# Mutating a minibinder against a DUF6705 family protein

The target is a DUF6705 family protein from a Flavobacterium species.

Target sequence: MRIINFKNTLTILLFFTTVVSFSQTQPFIGTWEYQTGNSIFRVIITPNTSGHVESAPLMGRYFKVNINNGVETMEYSSDLAPLGSFLWEPGFYANIREGHPSLISGSLIDLTYPDPSKSKWGGFSITINTISCLTCPLTANWKVVRPSGLRLDNEPLDYNIPTSIVLTKQ

Starting binder: NGNPKRVKIIFYLTKPDGTKEKVEIGIRNVTADLWKEVYEIAYILKRYYELRGYKVEVEIIEEN

Co-folded model of the target and the binder:
Amino acid sequence: MRIINFKNTLTILLFFTTVVSFSQTQPFIGTWEYQTGNSIFRVIITPNTSGHVESAPLMGRYFKVNINNGVETMEYSSDLAPLGSFLWEPGFYANIREGHPSLISGSLIDLTYPDPSKSKWGGFSITINTISCLTCPLTANWKVVRPSGLRLDNEPLDYNIPTSIVLTKQ
Amino acid sequence: NGNPKRVKIIFYLTKPDGTKEKVEIGIRNVTADLWKEVYEIAYILKRYYELRGYKVEVEIIEEN
Repeated sequence: MRIINFKNTLTILLFFTTVVSFSQTQPFIGTWEYQTGNSIFRVIITPNTSGHVESAPLMGRYFKVNINNGVETMEYSSDLAPLGSFLWEPGFYANIREGHPSLISGSLIDLTYPDPSKSKWGGFSITINTISCLTCPLTANWKVVRPSGLRLDNEPLDYNIPTSIVLTKQ
Repeated sequence: NGNPKRVKIIFYLTKPDGTKEKVEIGIRNVTADLWKEVYEIAYILKRYYELRGYKVEVEIIEEN
């Protein structure tokens, strides 16, 4: 007599579903950097634990730091919270594009402008590159474009954040 | 889908001291498939002001 245990089957299915979801997002999670001289553009991607924009599995921040004698000073940040705040808030949310497991995308604001209501919005994407060797660092293309037909009134002409760079996972 | 619309997002802000402000953002060329972006813009700016101590009410007006 063969006995199928429903609890064991459900537990296995839940575990498998969780592993698959983690697998889809895990390559993006972490710290990504583009360094030029003593300046680093840094992107940090985490699971979306904010309780907001719940359809997006990922959230992230970007910021630029300058290094002087091993000390980082922040030039700008995408954090919605004020600089020096105790609370960290994401600057963007990201979805994995259906059928494109190496690509995440979303919207962001260029928070380098003093008034965010008069700032420049963009579509961003992060596309993980195929690894050409086992010891090579993982890289991704960071792109920011003004993609759709919609436009904000009084929108600035330029982005101050990088719009086409290669990030390296740390 | 359909004719592009103009949308206005209005933020009614109340500072911690009770002072009131209004911020308006006009958005052009909003088609049906772009309303998700309008809501994302509204949410992110609402959070920006809330984290700075404002009480925020948001109104979204569709203009033809």

Every structure and binding outcome here comes from computation rather than experiment.

## Round 1

Q: In the starting binder, our first incumbent, I25 touches target S117 and L152, R28 has a backbone hydrogen bond to target R151 and a salt bridge to D153, and R47 pairs with target E89. Is predicted binding weaker or stronger with I25Q, R28E and R47Y?

A: Weaker, so the incumbent stays. No reliable pose emerges. Losing two salt bridges and a hydrophobic side chain could explain this, but the mutations' effects cannot be separated.

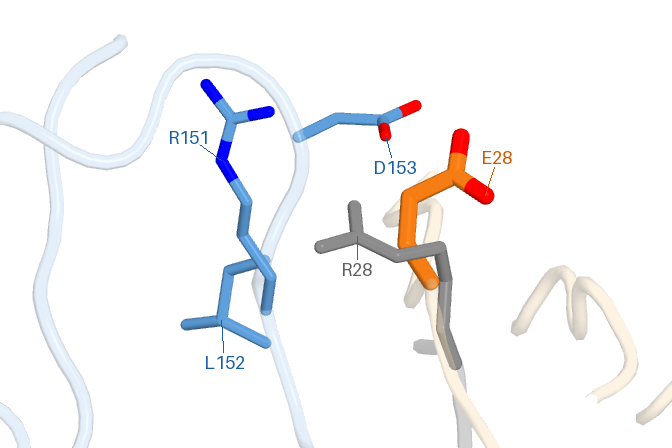
R28E near target R151, L152 and D153, with old side chains gray, new ones orange and target residues blue in all close-ups. Dashes in these pictures mark polar contacts in a single prediction; some don't hold up in repeat predictions, and the text doesn't count them.

## Round 2

Q: Binder R52, on the helix, hydrogen-bonds to the target's L80 backbone and rests on P82. Does R52H improve predicted binding over the incumbent?

A: Yes, and it is carried forward. The histidine contacts target A81 and P82, while binder Y48 reaches L80. A compact ring may suit this nonpolar loop better than a long, charged chain.

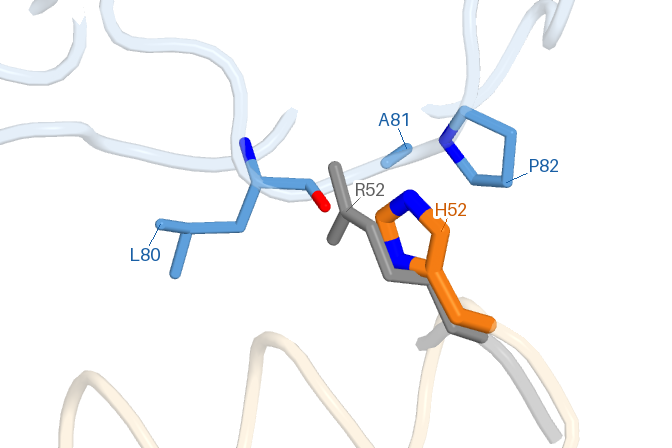
R52H beside target L80, A81 and P82.

## Round 3

Q: Binder I27, on the second strand, leans against target L150. Is I27Y predicted to be favourable or unfavourable?

A: Unfavourable, so it is dropped. Tyrosine touches target L150, R151 and L152, and binder Y49 meets P116, but binder I25 loses L152. The larger ring may disturb the strand's fit.

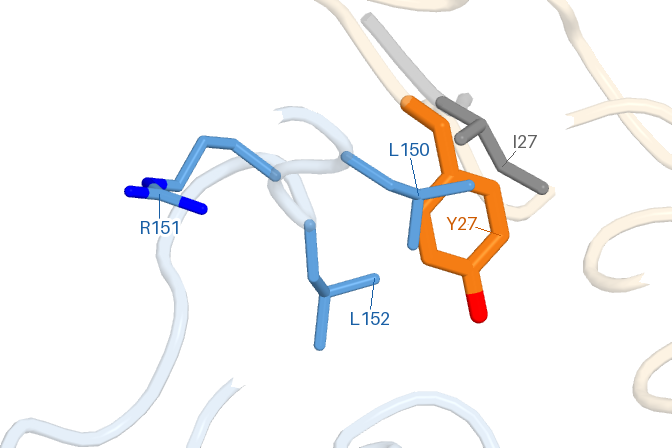
I27Y with target L150, R151 and L152.

## Round 4

Q: Binder L45, on the helix, touches target P116. Is L45F expected to keep, gain or lose binding?

A: To gain a great deal, making this the incumbent. Phenylalanine contacts target I109 and L111, probably filling a hydrophobic patch better than leucine. Binder E37 now meets target W121, and binder E40 replaces Y43 in hydrogen-bonding to target H52, although binder I25 leaves S117 and L152.

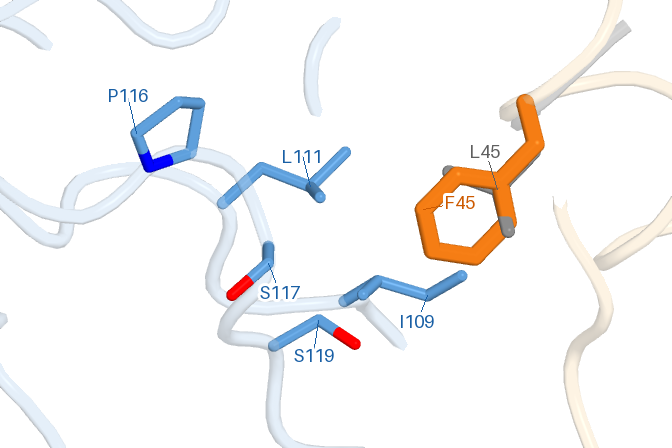
L45F among target I109, L111, P116, S117 and S119.

## Round 5

Q: Binder I61, on the third strand, has no consistent contact with the target. With I61V, would the modelled binder hold on more firmly?

A: No, about as firmly as before, and the incumbent stands. Valine also stays clear of the target, which likely explains the indifference.

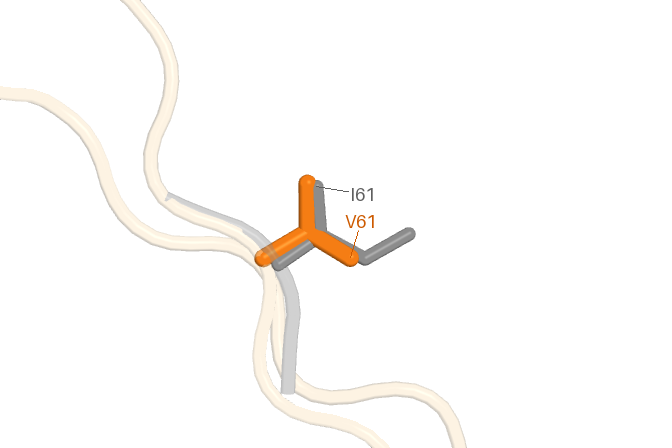
I61V, with no target residue near enough to draw.

## Round 6

Q: Binder N29 grazes target G149, L150 and R151, E37 rests on target W121, and I44 on target L80 and I109. How do N29D, E37D and I44T together affect predicted binding?

A: It suffers badly, and the set is discarded. The binder finds no convincing placement. Putting a small, polar threonine against hydrophobic residues is a plausible cause, though this round cannot isolate it.

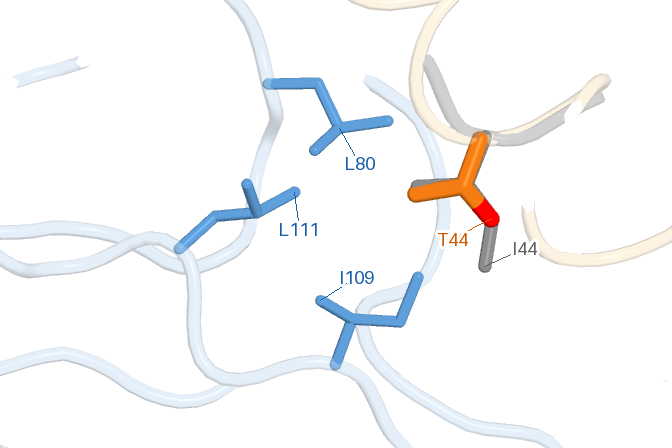
I44T near target L80, I109 and L111, with the variant laid onto the earlier design's pose.

## Round 7

Q: Binder G26 forms a hydrogen bond with target D153, backbone to backbone. Weaker or stronger in the prediction: the binder with G26H?

A: Much weaker, so glycine stays. The model gives no trustworthy pose. The strand may need glycine's small size or backbone freedom to lie against this target loop.

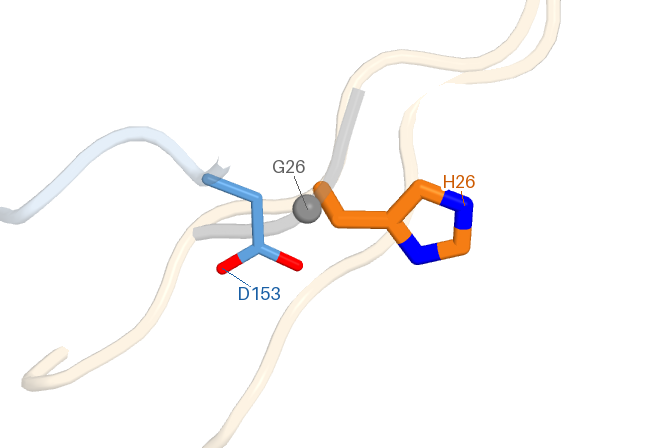
G26H next to target D153.

## Round 8

Q: Binder I41, on the helix, nestles among target I109, W121, L150 and L152. Does I41V improve computed binding?

A: No, it declines sharply, and isoleucine stays. The complex can no longer be modelled with confidence. Valine is just one carbon smaller, which suggests that this hydrophobic cluster needs close filling.

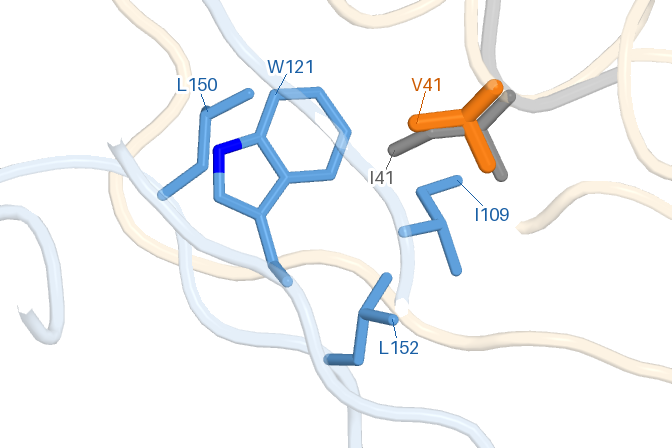
I41V amid target I109, W121, L150 and L152.

## Round 9

Q: Binder L34 touches target L150, F45 touches I109 and L111, and L51 touches L80, A81 and L87. Are L34F, F45L and L51M together predicted to be favourable or unfavourable?

A: Strongly unfavourable, so none is kept. F34 adds target G149, L45 trades L111 for P116, and M51 trades L87 for E89. Binder E37 and E40 lose target W121 and H52, respectively. Undoing round 4 probably contributes, though the other mutations may too.

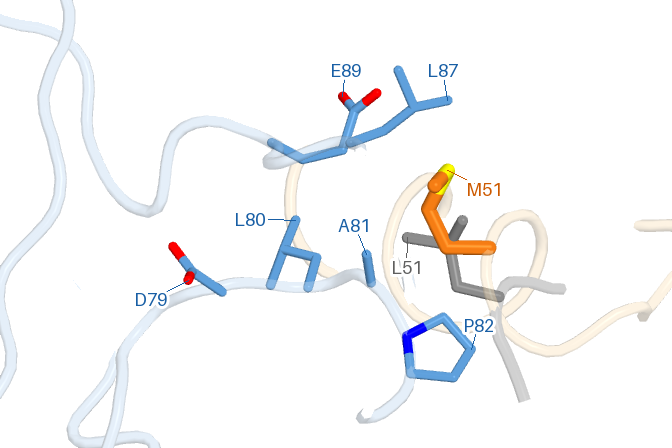
L51M with target D79, L80, A81, P82, L87 and E89.

## Round 10

Q: Binder L34 sits on target L150, and L51 on L80, A81 and L87. The binder's H52 touches target A81 and P82 and, in the incumbent, hydrogen-bonds to the L80 backbone. Should we expect L34M, L51T and H52Y to keep, gain or lose binding?

A: To lose a lot, leaving the incumbent in place. M34 adds target G149, T51 hydrogen-bonds to the L80 backbone but loses L87, and Y52 retains only P82. Binder E40 also loses target H52. Poorer coverage of the loop around L80 may matter, but no single mutation can be blamed.

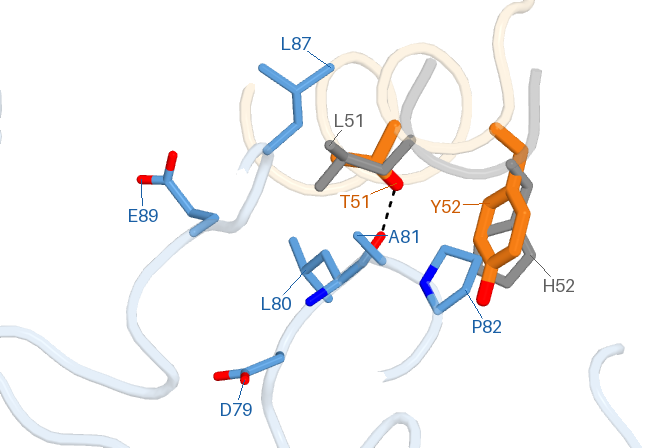
L51T and H52Y by target D79, L80, A81, P82, L87 and E89.

## Round 11

Q: Binder E37 lies against target W121. Would E37Q give a firmer predicted hold?

A: No, a far looser one, and it is set aside. Glutamine touches target W121 and L150, but binder E40 loses target H52 and binder I44 loses L80. Since the shape barely changes, the negative charge may help position the helix.

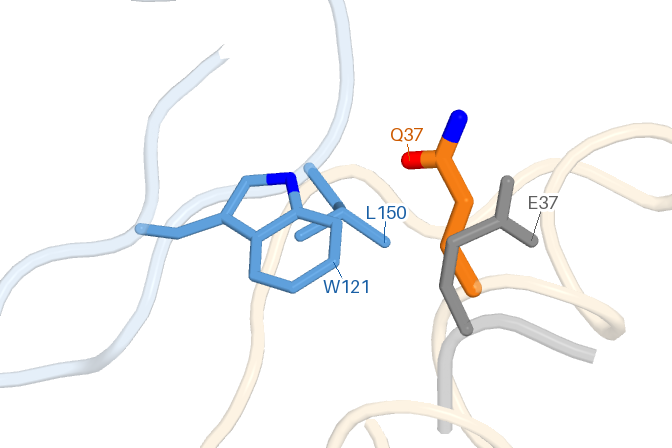
E37Q alongside target W121 and L150.

## Round 12

Q: Binder N29, in a loop, only brushes target G149, L150 and R151. What does N29V do to predicted binding?

A: It weakens, so the incumbent remains. Valine grazes only target G149. Binder V30 gains a backbone hydrogen bond to G149, while binder R28 stops packing against R151. These shifts do not clearly explain the decline.

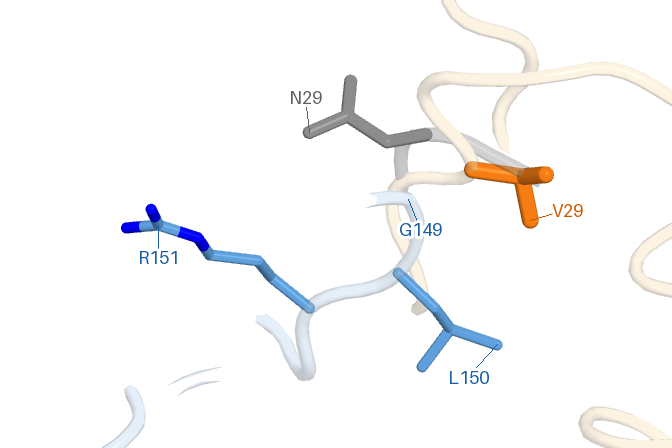
N29V near target G149, L150 and R151.

## Round 13

Q: Binder F45 covers target I109 and L111. Is predicted binding weaker or stronger with F45W?

A: Far weaker, and phenylalanine stays. Tryptophan keeps both contacts, adds target P114, D115 and P116, and hydrogen-bonds to S119. However, binder E40 stops packing on target H52, I41 loses L152, and Y43 loses its hydrogen bond to E89. The bulkier ring probably nudges the helix out of place.

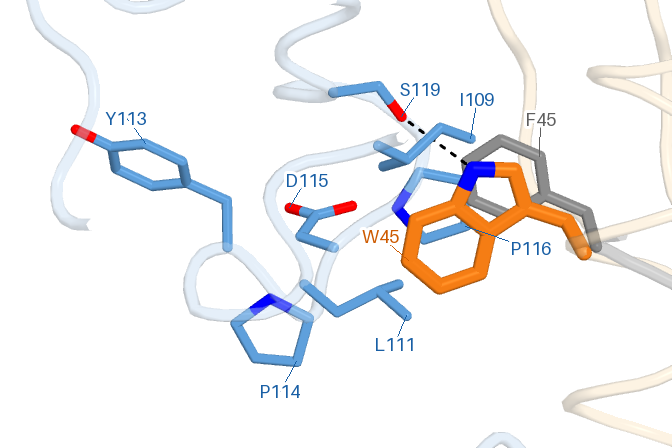
F45W among target I109, L111, Y113, P114, D115, P116 and S119.

## Round 14

Q: Binder E40 rests against target H52 and hydrogen-bonds to it. Does E40L improve on the incumbent's predicted binding?

A: No, it declines steeply, and the mutation is not adopted. Leucine contacts target W121 instead, and binder R47 and L51 lose packing against E89 and L87. Binder Y43 picks up a hydrogen bond to target H52, but apparently cannot replace a polar partner at position 40.

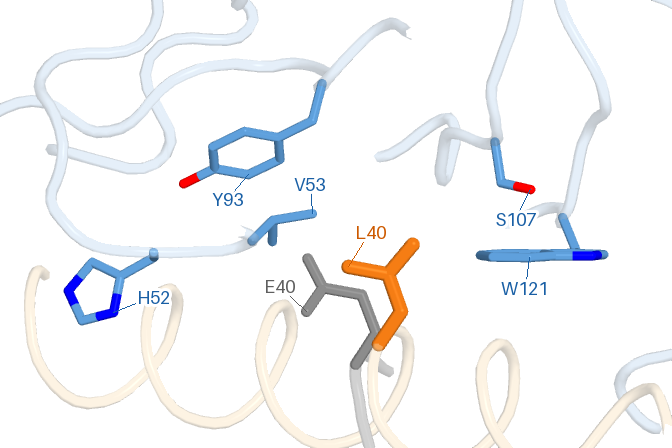
E40L with target H52, V53, Y93, S107 and W121.

## Round 15

Q: Binder R6, on the first strand, forms a salt bridge with target D153. N29 skims target G149, L150 and R151, and E37 touches W121. Is the combination of R6H, N29D and E37D predicted to be favourable or unfavourable?

A: Favourable, and all three are carried forward. H6 touches and hydrogen-bonds to target D153, D29 still skims the same loop, D37 keeps W121, and binder L51 gains W88. No one mutation can take the credit. N29D and E37D also appeared in round 6, which points to I44T as the problem there, unless R6H compensates for them.

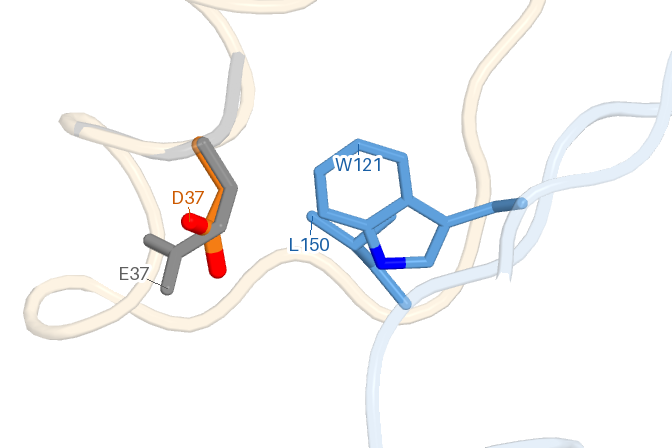
E37D beside target W121 and L150.

## Round 16

Q: Binder E40 still touches and hydrogen-bonds to target H52. Is E40D expected to keep, gain or lose binding?

A: To lose heavily, so glutamate stays. Aspartate makes no lasting target contact, and binder R47 stops packing against target E89. The charge is unchanged, so the shorter chain probably cannot reach the histidine.

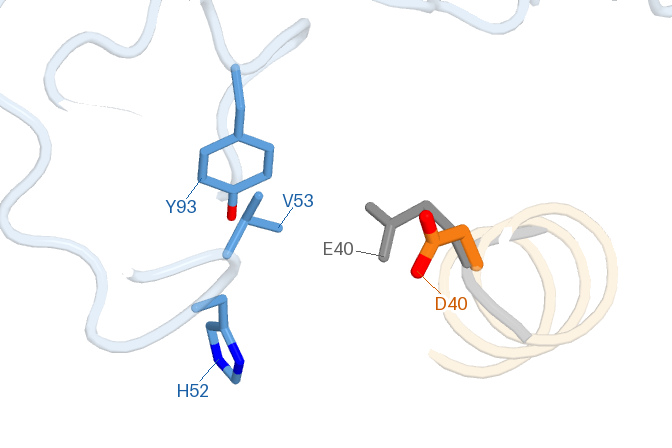
E40D near target H52, V53 and Y93.

## What this target wants

The best design overall comes from round 15 and carries R6H, N29D, E37D, L45F and R52H. It has a confidently modelled interface and is predicted to bind far better than the start.

Final binder: NGNPKHVKIIFYLTKPDGTKEKVEIGIRDVTADLWKDVYEIAYIFKRYYELHGYKVEVEIIEEN

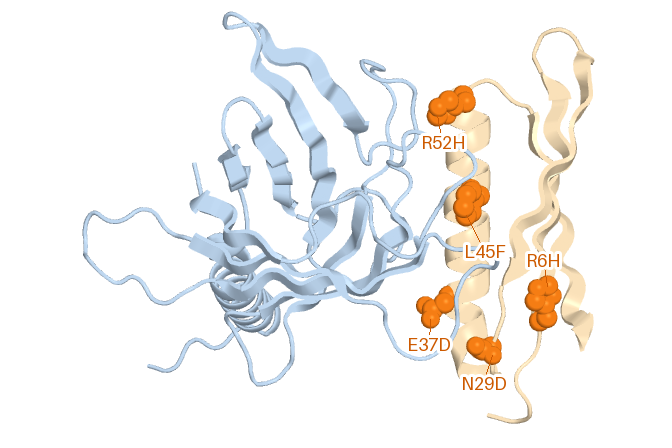
The whole final complex, with the target pale blue, the binder pale orange and side chains that differ from the start as orange spheres.

The predictions favor a helix with closely fitted hydrophobic side chains: I41 against target I109, W121 and L152, I44 against L80 and I109, and F45 against I109 and L111. Size matters, since valine seems too small at 41, while phenylalanine beats both leucine and tryptophan at 45. Further along, binder Y48, L51 and H52 cover the target loop around L80.

Around that core, they favor glutamate at binder position 40, polar and long enough to reach target H52, and an acidic residue at 37. Binder Y43 and R47 pair with target E89, though neither was mutated alone.

Along the target loop from G149 to D153, the favored binder keeps G26 and R28 for backbone hydrogen bonds, I27 and L34 for packing, and H6 against D153. The predictions argue against histidine at 26, tyrosine at 27, valine at 29 and probably threonine at 44. Extra contacts at one position are no guarantee of better predicted binding, especially when they cost contacts elsewhere.